The starting design was a 123-residue nanobody modelled against a sigma factor from Clostridium. It sat on a largely helical surface, with CDR2 facing a row of acidic side chains and sharing a hydrophobic patch with CDR3. The structures, and every verdict on whether a mutation helped, hurt or left binding alone, were computed rather than measured.

Target sequence: MNDKEVVRCLKEREQKGIEILIDKYGKLIYGVIKYTINKKDSESDFEDIFYEVLMKIWDSIIEYDEEKSVLRNFIISITKYTAI

Starting nanobody: EVQLLESGGGEVQPGGSLRLSCAASGFTLSDYAMSWYRQAPGKQREWVSVIQRSGRTFYAESVKGRFTISRDNAKNTLYLQMSSLRAEDTAVYYCAKLAEGGFAFRESDFDYWGQGTLVTVKP

The two are predicted to dock like this:
Amino acid sequence: MNDKEVVRCLKEREQKGIEILIDKYGKLIYGVIKYTINKKDSESDFEDIFYEVLMKIWDSIIEYDEEKSVLRNFIISITKYTAI
Amino acid sequence: EVQLLESGGGEVQPGGSLRLSCAASGFTLSDYAMSWYRQAPGKQREWVSVIQRSGRTFYAESVKGRFTISRDNAKNTLYLQMSSLRAEDTAVYYCAKLAEGGFAFRESDFDYWGQGTLVTVKP
Repeated sequence: MNDKEVVRCLKEREQKGIEILIDKYGKLIYGVIKYTINKKDSESDFEDIFYEVLMKIWDSIIEYDEEKSVLRNFIISITKYTAI
Repeated sequence: EVQLLESGGGEVQPGGSLRLSCAASGFTLSDYAMSWYRQAPGKQREWVSVIQRSGRTFYAESVKGRFTISRDNAKNTLYLQMSSLRAEDTAVYYCAKLAEGGFAFRESDFDYWGQGTLVTVKP
């Protein structure tokens, strides 16, 4: 699944877009959260942050502009900001 | 053995309210993220709400402000309080338990599902 299809599903508000996002970018999101919050936080805090990241991507994708950034960098930015 | 049993479905008028219950056995409900999903006839199953192990809750936009997920850890039971019901809420509602190491909101990461309870909002 390429990034254009992920963006299309999310912008069309298809819930499967979140599943596709997790399949392609879940490990990236996981790694960025773990690196940002350090090991002192509990696993349940990580789960809450991961889900908050997904919801923020869901909400923010409507305003996402491919000409301003690639999807990967958009995801990293939201993830870092949410994990702080 | 893990079992989930939904109840509380039925017919309701538009604008009405229902509370769904999901009795869990074979595991401690608060040790896992738990979700409600629903499936309308001819549609794909869709996520409705999740309660994380921490107790934090999240909702699909279509139900936010109208539905409340909760749990009673002493009764090992998950709830979905539904209000301001609409025709488009008509569906079979399922509770689901997240698998160890799974990601909430990814349907395939839920390893146990109830058999469902039907909610019908009359036109």

Numbering runs sequentially along each chain, with no antibody scheme. In CDR2, R53 formed salt bridges with target E43 and E47, S54 hydrogen-bonded to target D48, and R56 paired with target E52. Binder V50, F58, A104 and F105 gathered around target Y51. In CDR3, F103 lay against target I22 and F50, R106 paired with target D23, and E107 sat near the like-charged target E19. Each round mutated the best design so far, called the parent sequence here.

With F58N in place in the first round, predicted binding was weaker than for the parent sequence. The phenylalanine had rested on target Y51 and M55, and the variant could not be placed reliably. A small polar amide was probably a poor substitute for a ring on that hydrophobic surface.

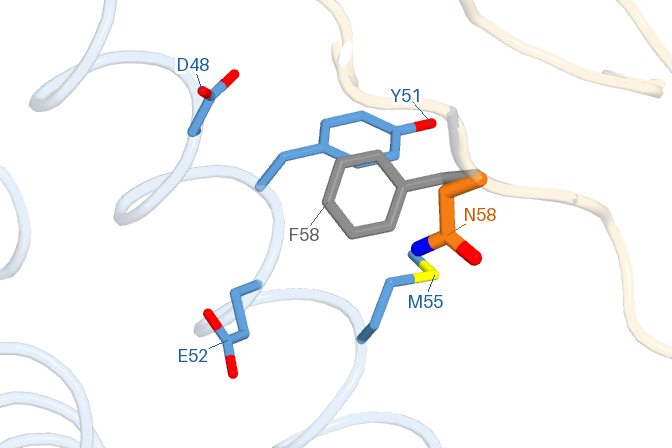
F58N overlaid on the parent's pose near target D48, Y51, E52 and M55, with the old side chain gray, the new one orange and target residues blue. These views use one predicted model apiece and draw its polar contacts as dashes; the description keeps to bonds found in a majority of the models.

Taken alone, F103W was predicted to bind more tightly than the parent sequence. The tryptophan kept the contacts with target I22 and F50 and also reached G26 and Y30. Glycine leaves room on a helix surface, and the larger indole plausibly filled it. The mutation was carried forward.

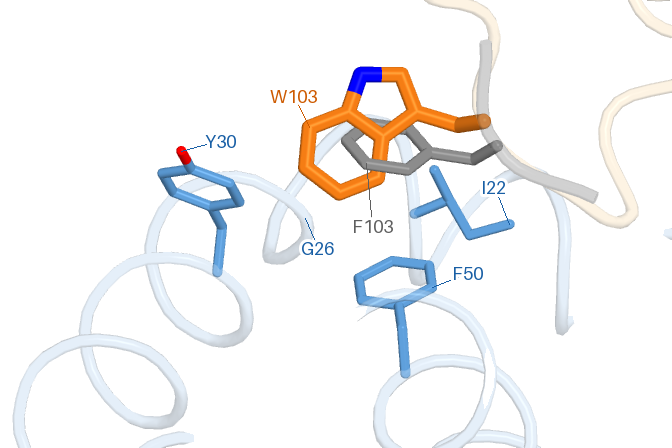
F103W with target I22, G26, Y30 and F50.

The binder with R106W was expected to hold the target far less avidly. Arginine had lain along target E19 and I22 while forming a salt bridge with D23. The variant gave no trustworthy pose, but a rigid, neutral ring could not have supplied that charge pairing, and R106 stayed.

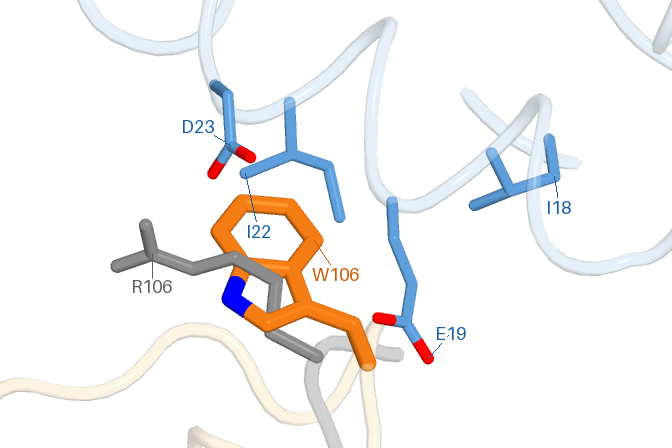
R106W overlaid on the parent's pose beside target I18, E19, I22 and D23.

Next came G102S, which helped predicted binding. The glycine had made no consistent contact, and the serine only grazed target E47, while binder Q52 lost a contact with target Y51. Those changes did not explain the gain, though serine may have restrained a flexible loop. The parent sequence became F103W+G102S.

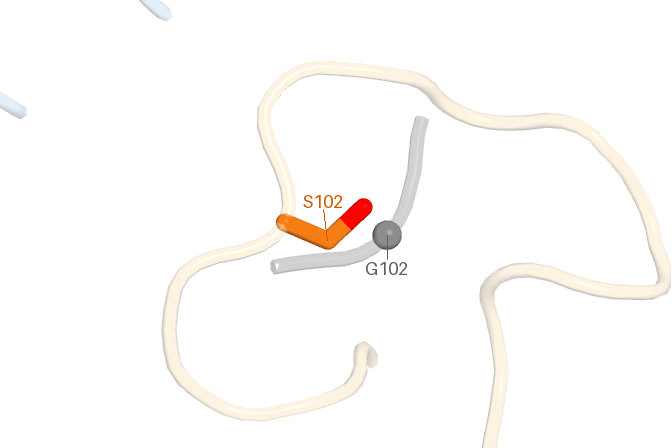
G102S in close-up, with no target residue near enough to be drawn.

Variant F58L, in round five, showed a large loss in computed affinity. Leucine still touched target Y51 and M55 but not E52, which the phenylalanine reached in this parent. Target Y51 also lost its contact with binder W47 and gained one with binder Q52. Hydrophobicity alone apparently could not replace a flat ring, and the mutation was dropped.

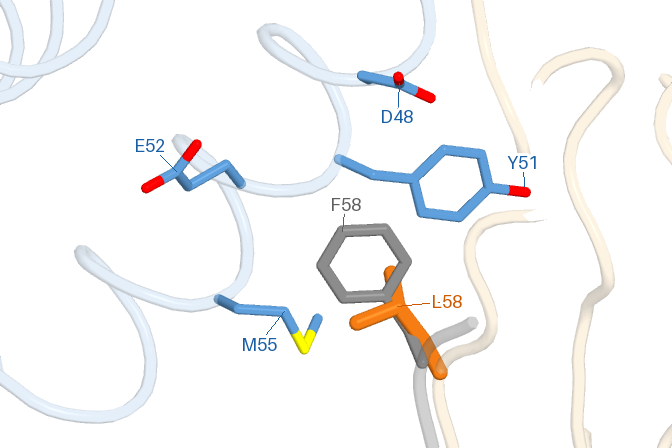
F58L with target D48, Y51, E52 and M55.

With F105W in place, modelled binding was weaker than for the parent sequence. By now the phenylalanine sat against target E47, F50 and Y51. Tryptophan kept Y51 and picked up target L54 but gave up the other two, suggesting that the bigger ring did not fit the same spot. F105 was retained.

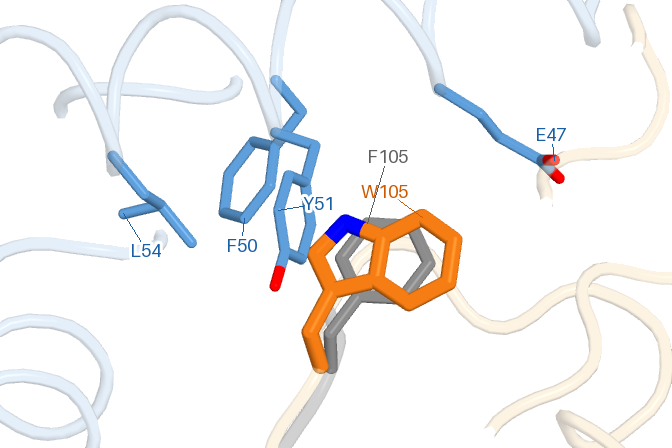
F105W among target E47, F50, Y51 and L54.

On its own, E107D was predicted to bind less tightly. The glutamate had made a backbone hydrogen bond with target E19 despite their matching charges. Aspartate lost that bond and stayed near E19, so it probably kept the repulsion without the compensation. The parent sequence was unchanged.

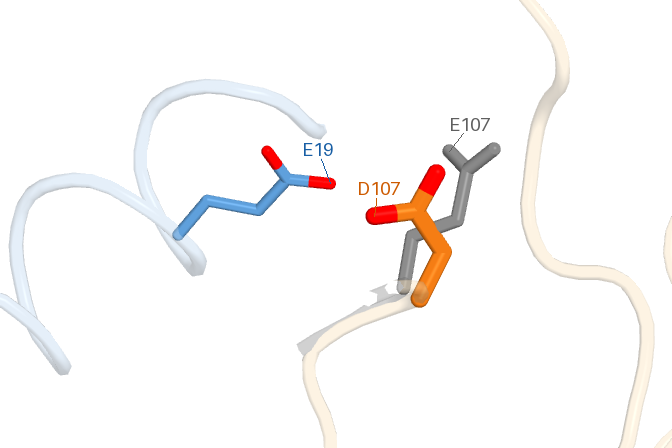
E107D beside target E19.

The binder with R56Y was expected to bind far less avidly than the parent sequence. Arginine had leaned on target D48 and E52 and formed a salt bridge with the latter. No dependable pose emerged for the tyrosine, whose bulky ring may have suited this acidic stretch poorly. It was not kept.

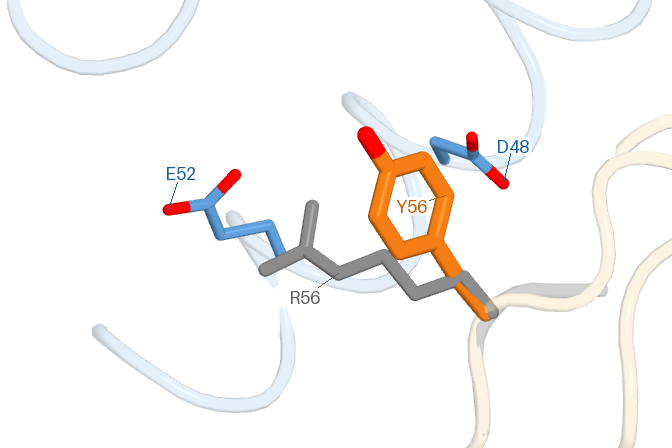
R56Y overlaid on the parent's pose near target D48 and E52.

Round nine brought F58M, which hurt predicted binding badly. Like leucine, methionine held on to target Y51 and M55 and missed E52. Binder Q52 gained contacts with target D48 and Y51, but binder W47 came off Y51 and binder R53 lost its salt bridge to target E43. The ring, which stayed, seemed to help seat its neighbours too.

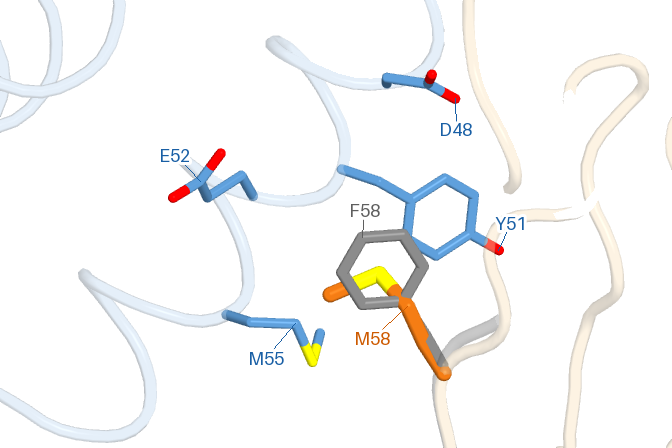
F58M with target D48, Y51, E52 and M55.

Variant F58Y showed essentially no change in computed affinity. Tyrosine covered target Y51 and M55, while binder E61 gained a contact with target W58 and came near the like-charged target D59. Tyrosine also missed target E52, so aromatic character explained this position better than that contact did. The parent sequence kept F58.

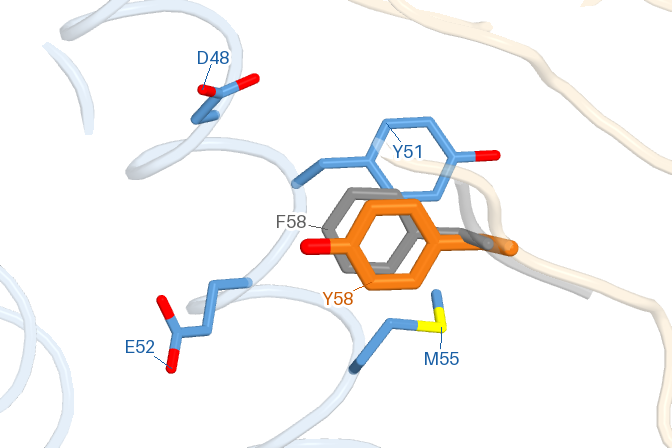
F58Y with target D48, Y51, E52 and M55.

With R53N in place, predicted binding was far weaker. Arginine had bridged to both target E43 and E47, whereas asparagine only brushed E47. Losing both reach and positive charge was the likely cost, and the mutation was discarded.

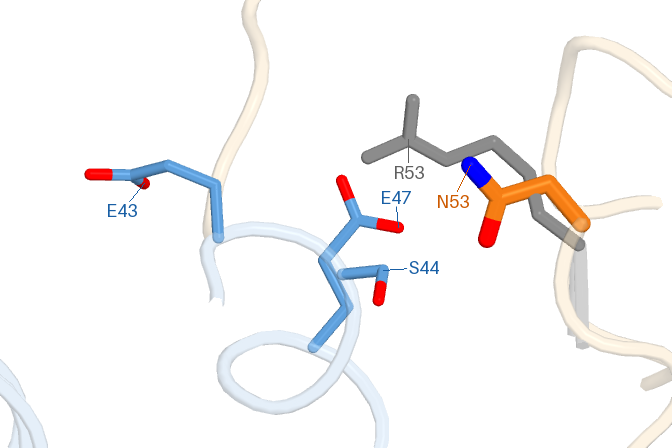
R53N near target E43, S44 and E47.

Taken by itself, R53E was predicted to bind far less tightly than the parent sequence. It could not be positioned with confidence. An acid in place of the arginine would presumably have turned attraction to target E43 and E47 into repulsion, and R53 remained.

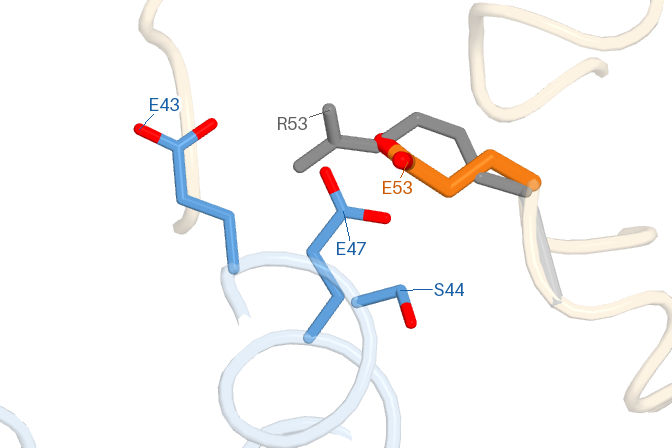
R53E overlaid on the parent's pose near target E43, S44 and E47.

The binder with R106P was expected to bind much less avidly. There was no reliable pose to inspect, but proline offered neither a charge for target D23 nor a long chain to lie along target E19 and I22. It may also have distorted CDR3. It was left behind.

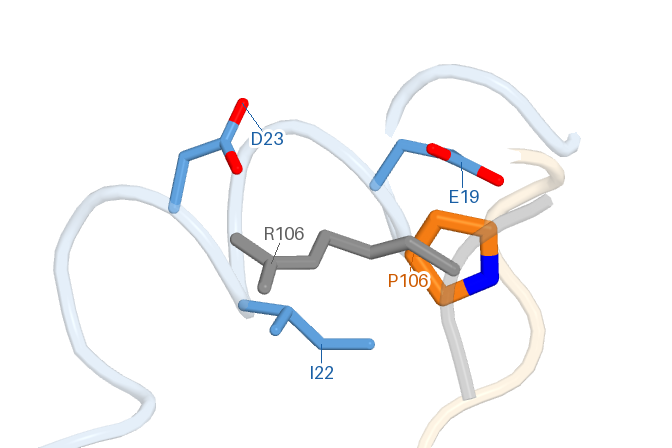
R106P overlaid on the parent's pose beside target E19, I22 and D23.

Then came Q52V, which improved predicted binding. Glutamine had rested on target E47 in this parent. Valine touched both E47 and Y51 of the target, and neighbouring binder R53 now settled against E47 as well. A compact nonpolar side chain plausibly fitted better beside the tyrosine ring. The parent sequence became Q52V+G102S+F103W.

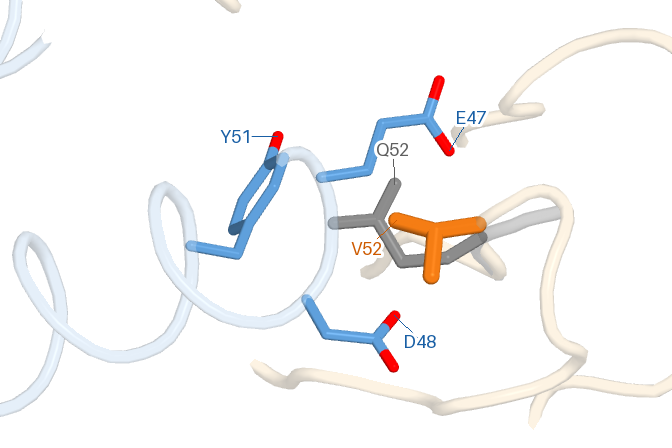
Q52V with target E47, D48 and Y51.

Variant R106Y showed a large drop in computed affinity and was set aside. It yielded no convincing pose to compare with arginine's contacts at target E19, I22 and D23. As with tryptophan and proline, losing a flexible, positively charged side chain was the simplest explanation.

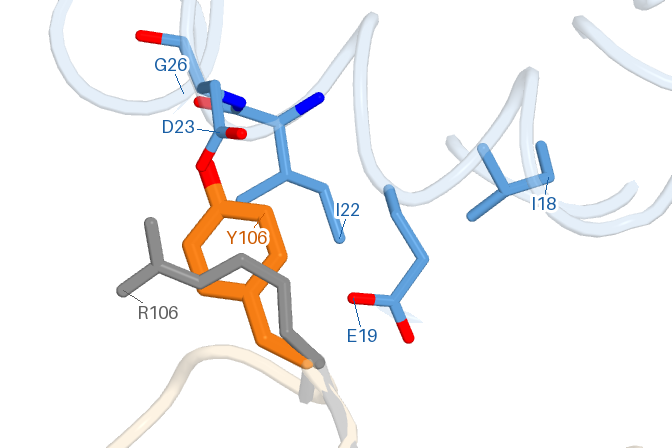
R106Y overlaid on the parent's pose near target I18, E19, I22, D23 and G26.

With V50D in place, modelled binding was far weaker than for the parent sequence. Valine had sat against target Y51, and the variant found no well-defined pose. Burying a carboxylate beside that ring, on an already acidic target, was probably costly. V50 stayed.

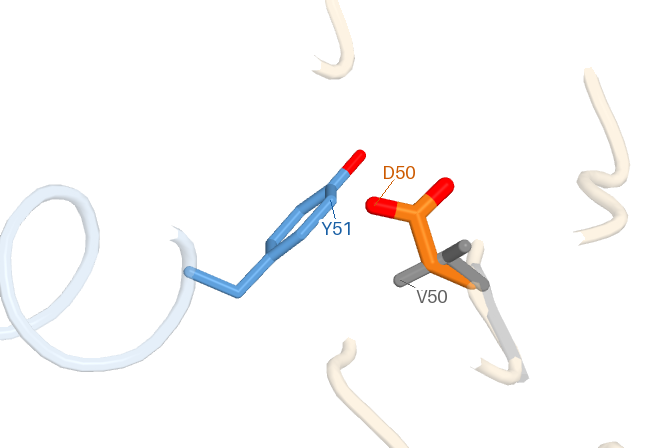
V50D overlaid on the parent's pose beside target Y51.

Taken alone, R56N was predicted to bind about as tightly as the parent sequence. Asparagine gave up the salt bridge to target E52 but stayed against target D48 and added a hydrogen bond to it. The trade appeared roughly even, which suggested that charge was dispensable here. R56 was retained.

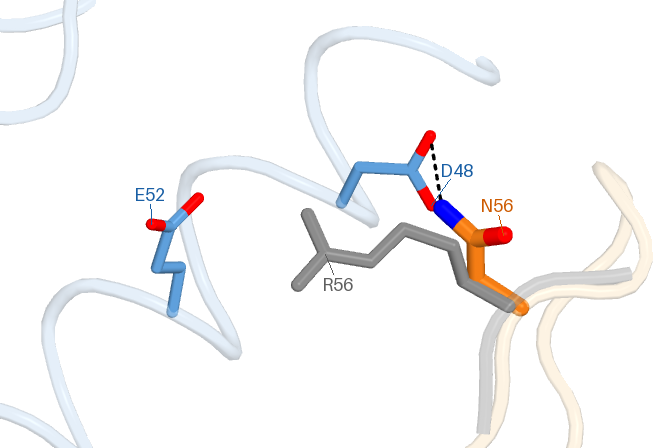
R56N with target D48 and E52.

The best design overall was Q52V+G102S+F103W, which had a confidently modelled interface and was predicted to bind far better than the start.

Final nanobody: EVQLLESGGGEVQPGGSLRLSCAASGFTLSDYAMSWYRQAPGKQREWVSVIVRSGRTFYAESVKGRFTISRDNAKNTLYLQMSSLRAEDTAVYYCAKLAEGSWAFRESDFDYWGQGTLVTVKP

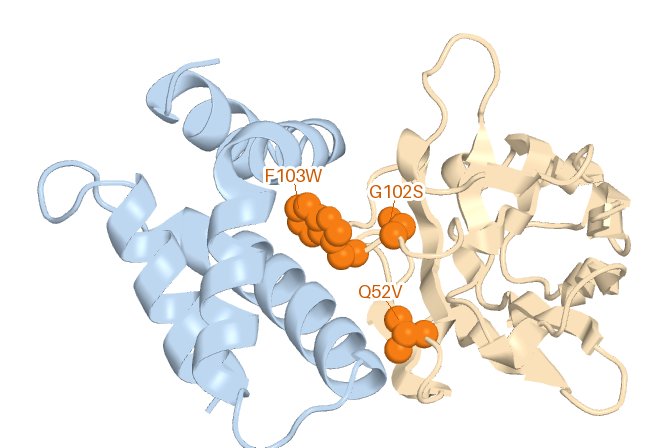
The whole final complex, with the target pale blue, the binder pale orange and the side chains of Q52V+G102S+F103W as orange spheres.

Against this target, the predictions favored a close-fitting hydrophobic centre flanked by positive charges. Around target Y51, that meant compact nonpolar residues at binder positions 50 and 52, phenylalanine or tyrosine at 58, and phenylalanine over tryptophan at 105. Extra bulk paid off at binder 103, where tryptophan finally lay against target G26, K27, Y30, F46 and F50. Arginine was favored at binder 53 for target E43 and E47, and at binder 106 for target D23. Binder position 56 accepted arginine or asparagine, 107 did better with glutamate than aspartate, and 102 preferred serine to glycine for reasons the contacts left unclear.

The predictions argued against acids at binder 50 or 53, non-aromatic residues at 58, tyrosine at 56, and giving up the arginine at either 53 or 106.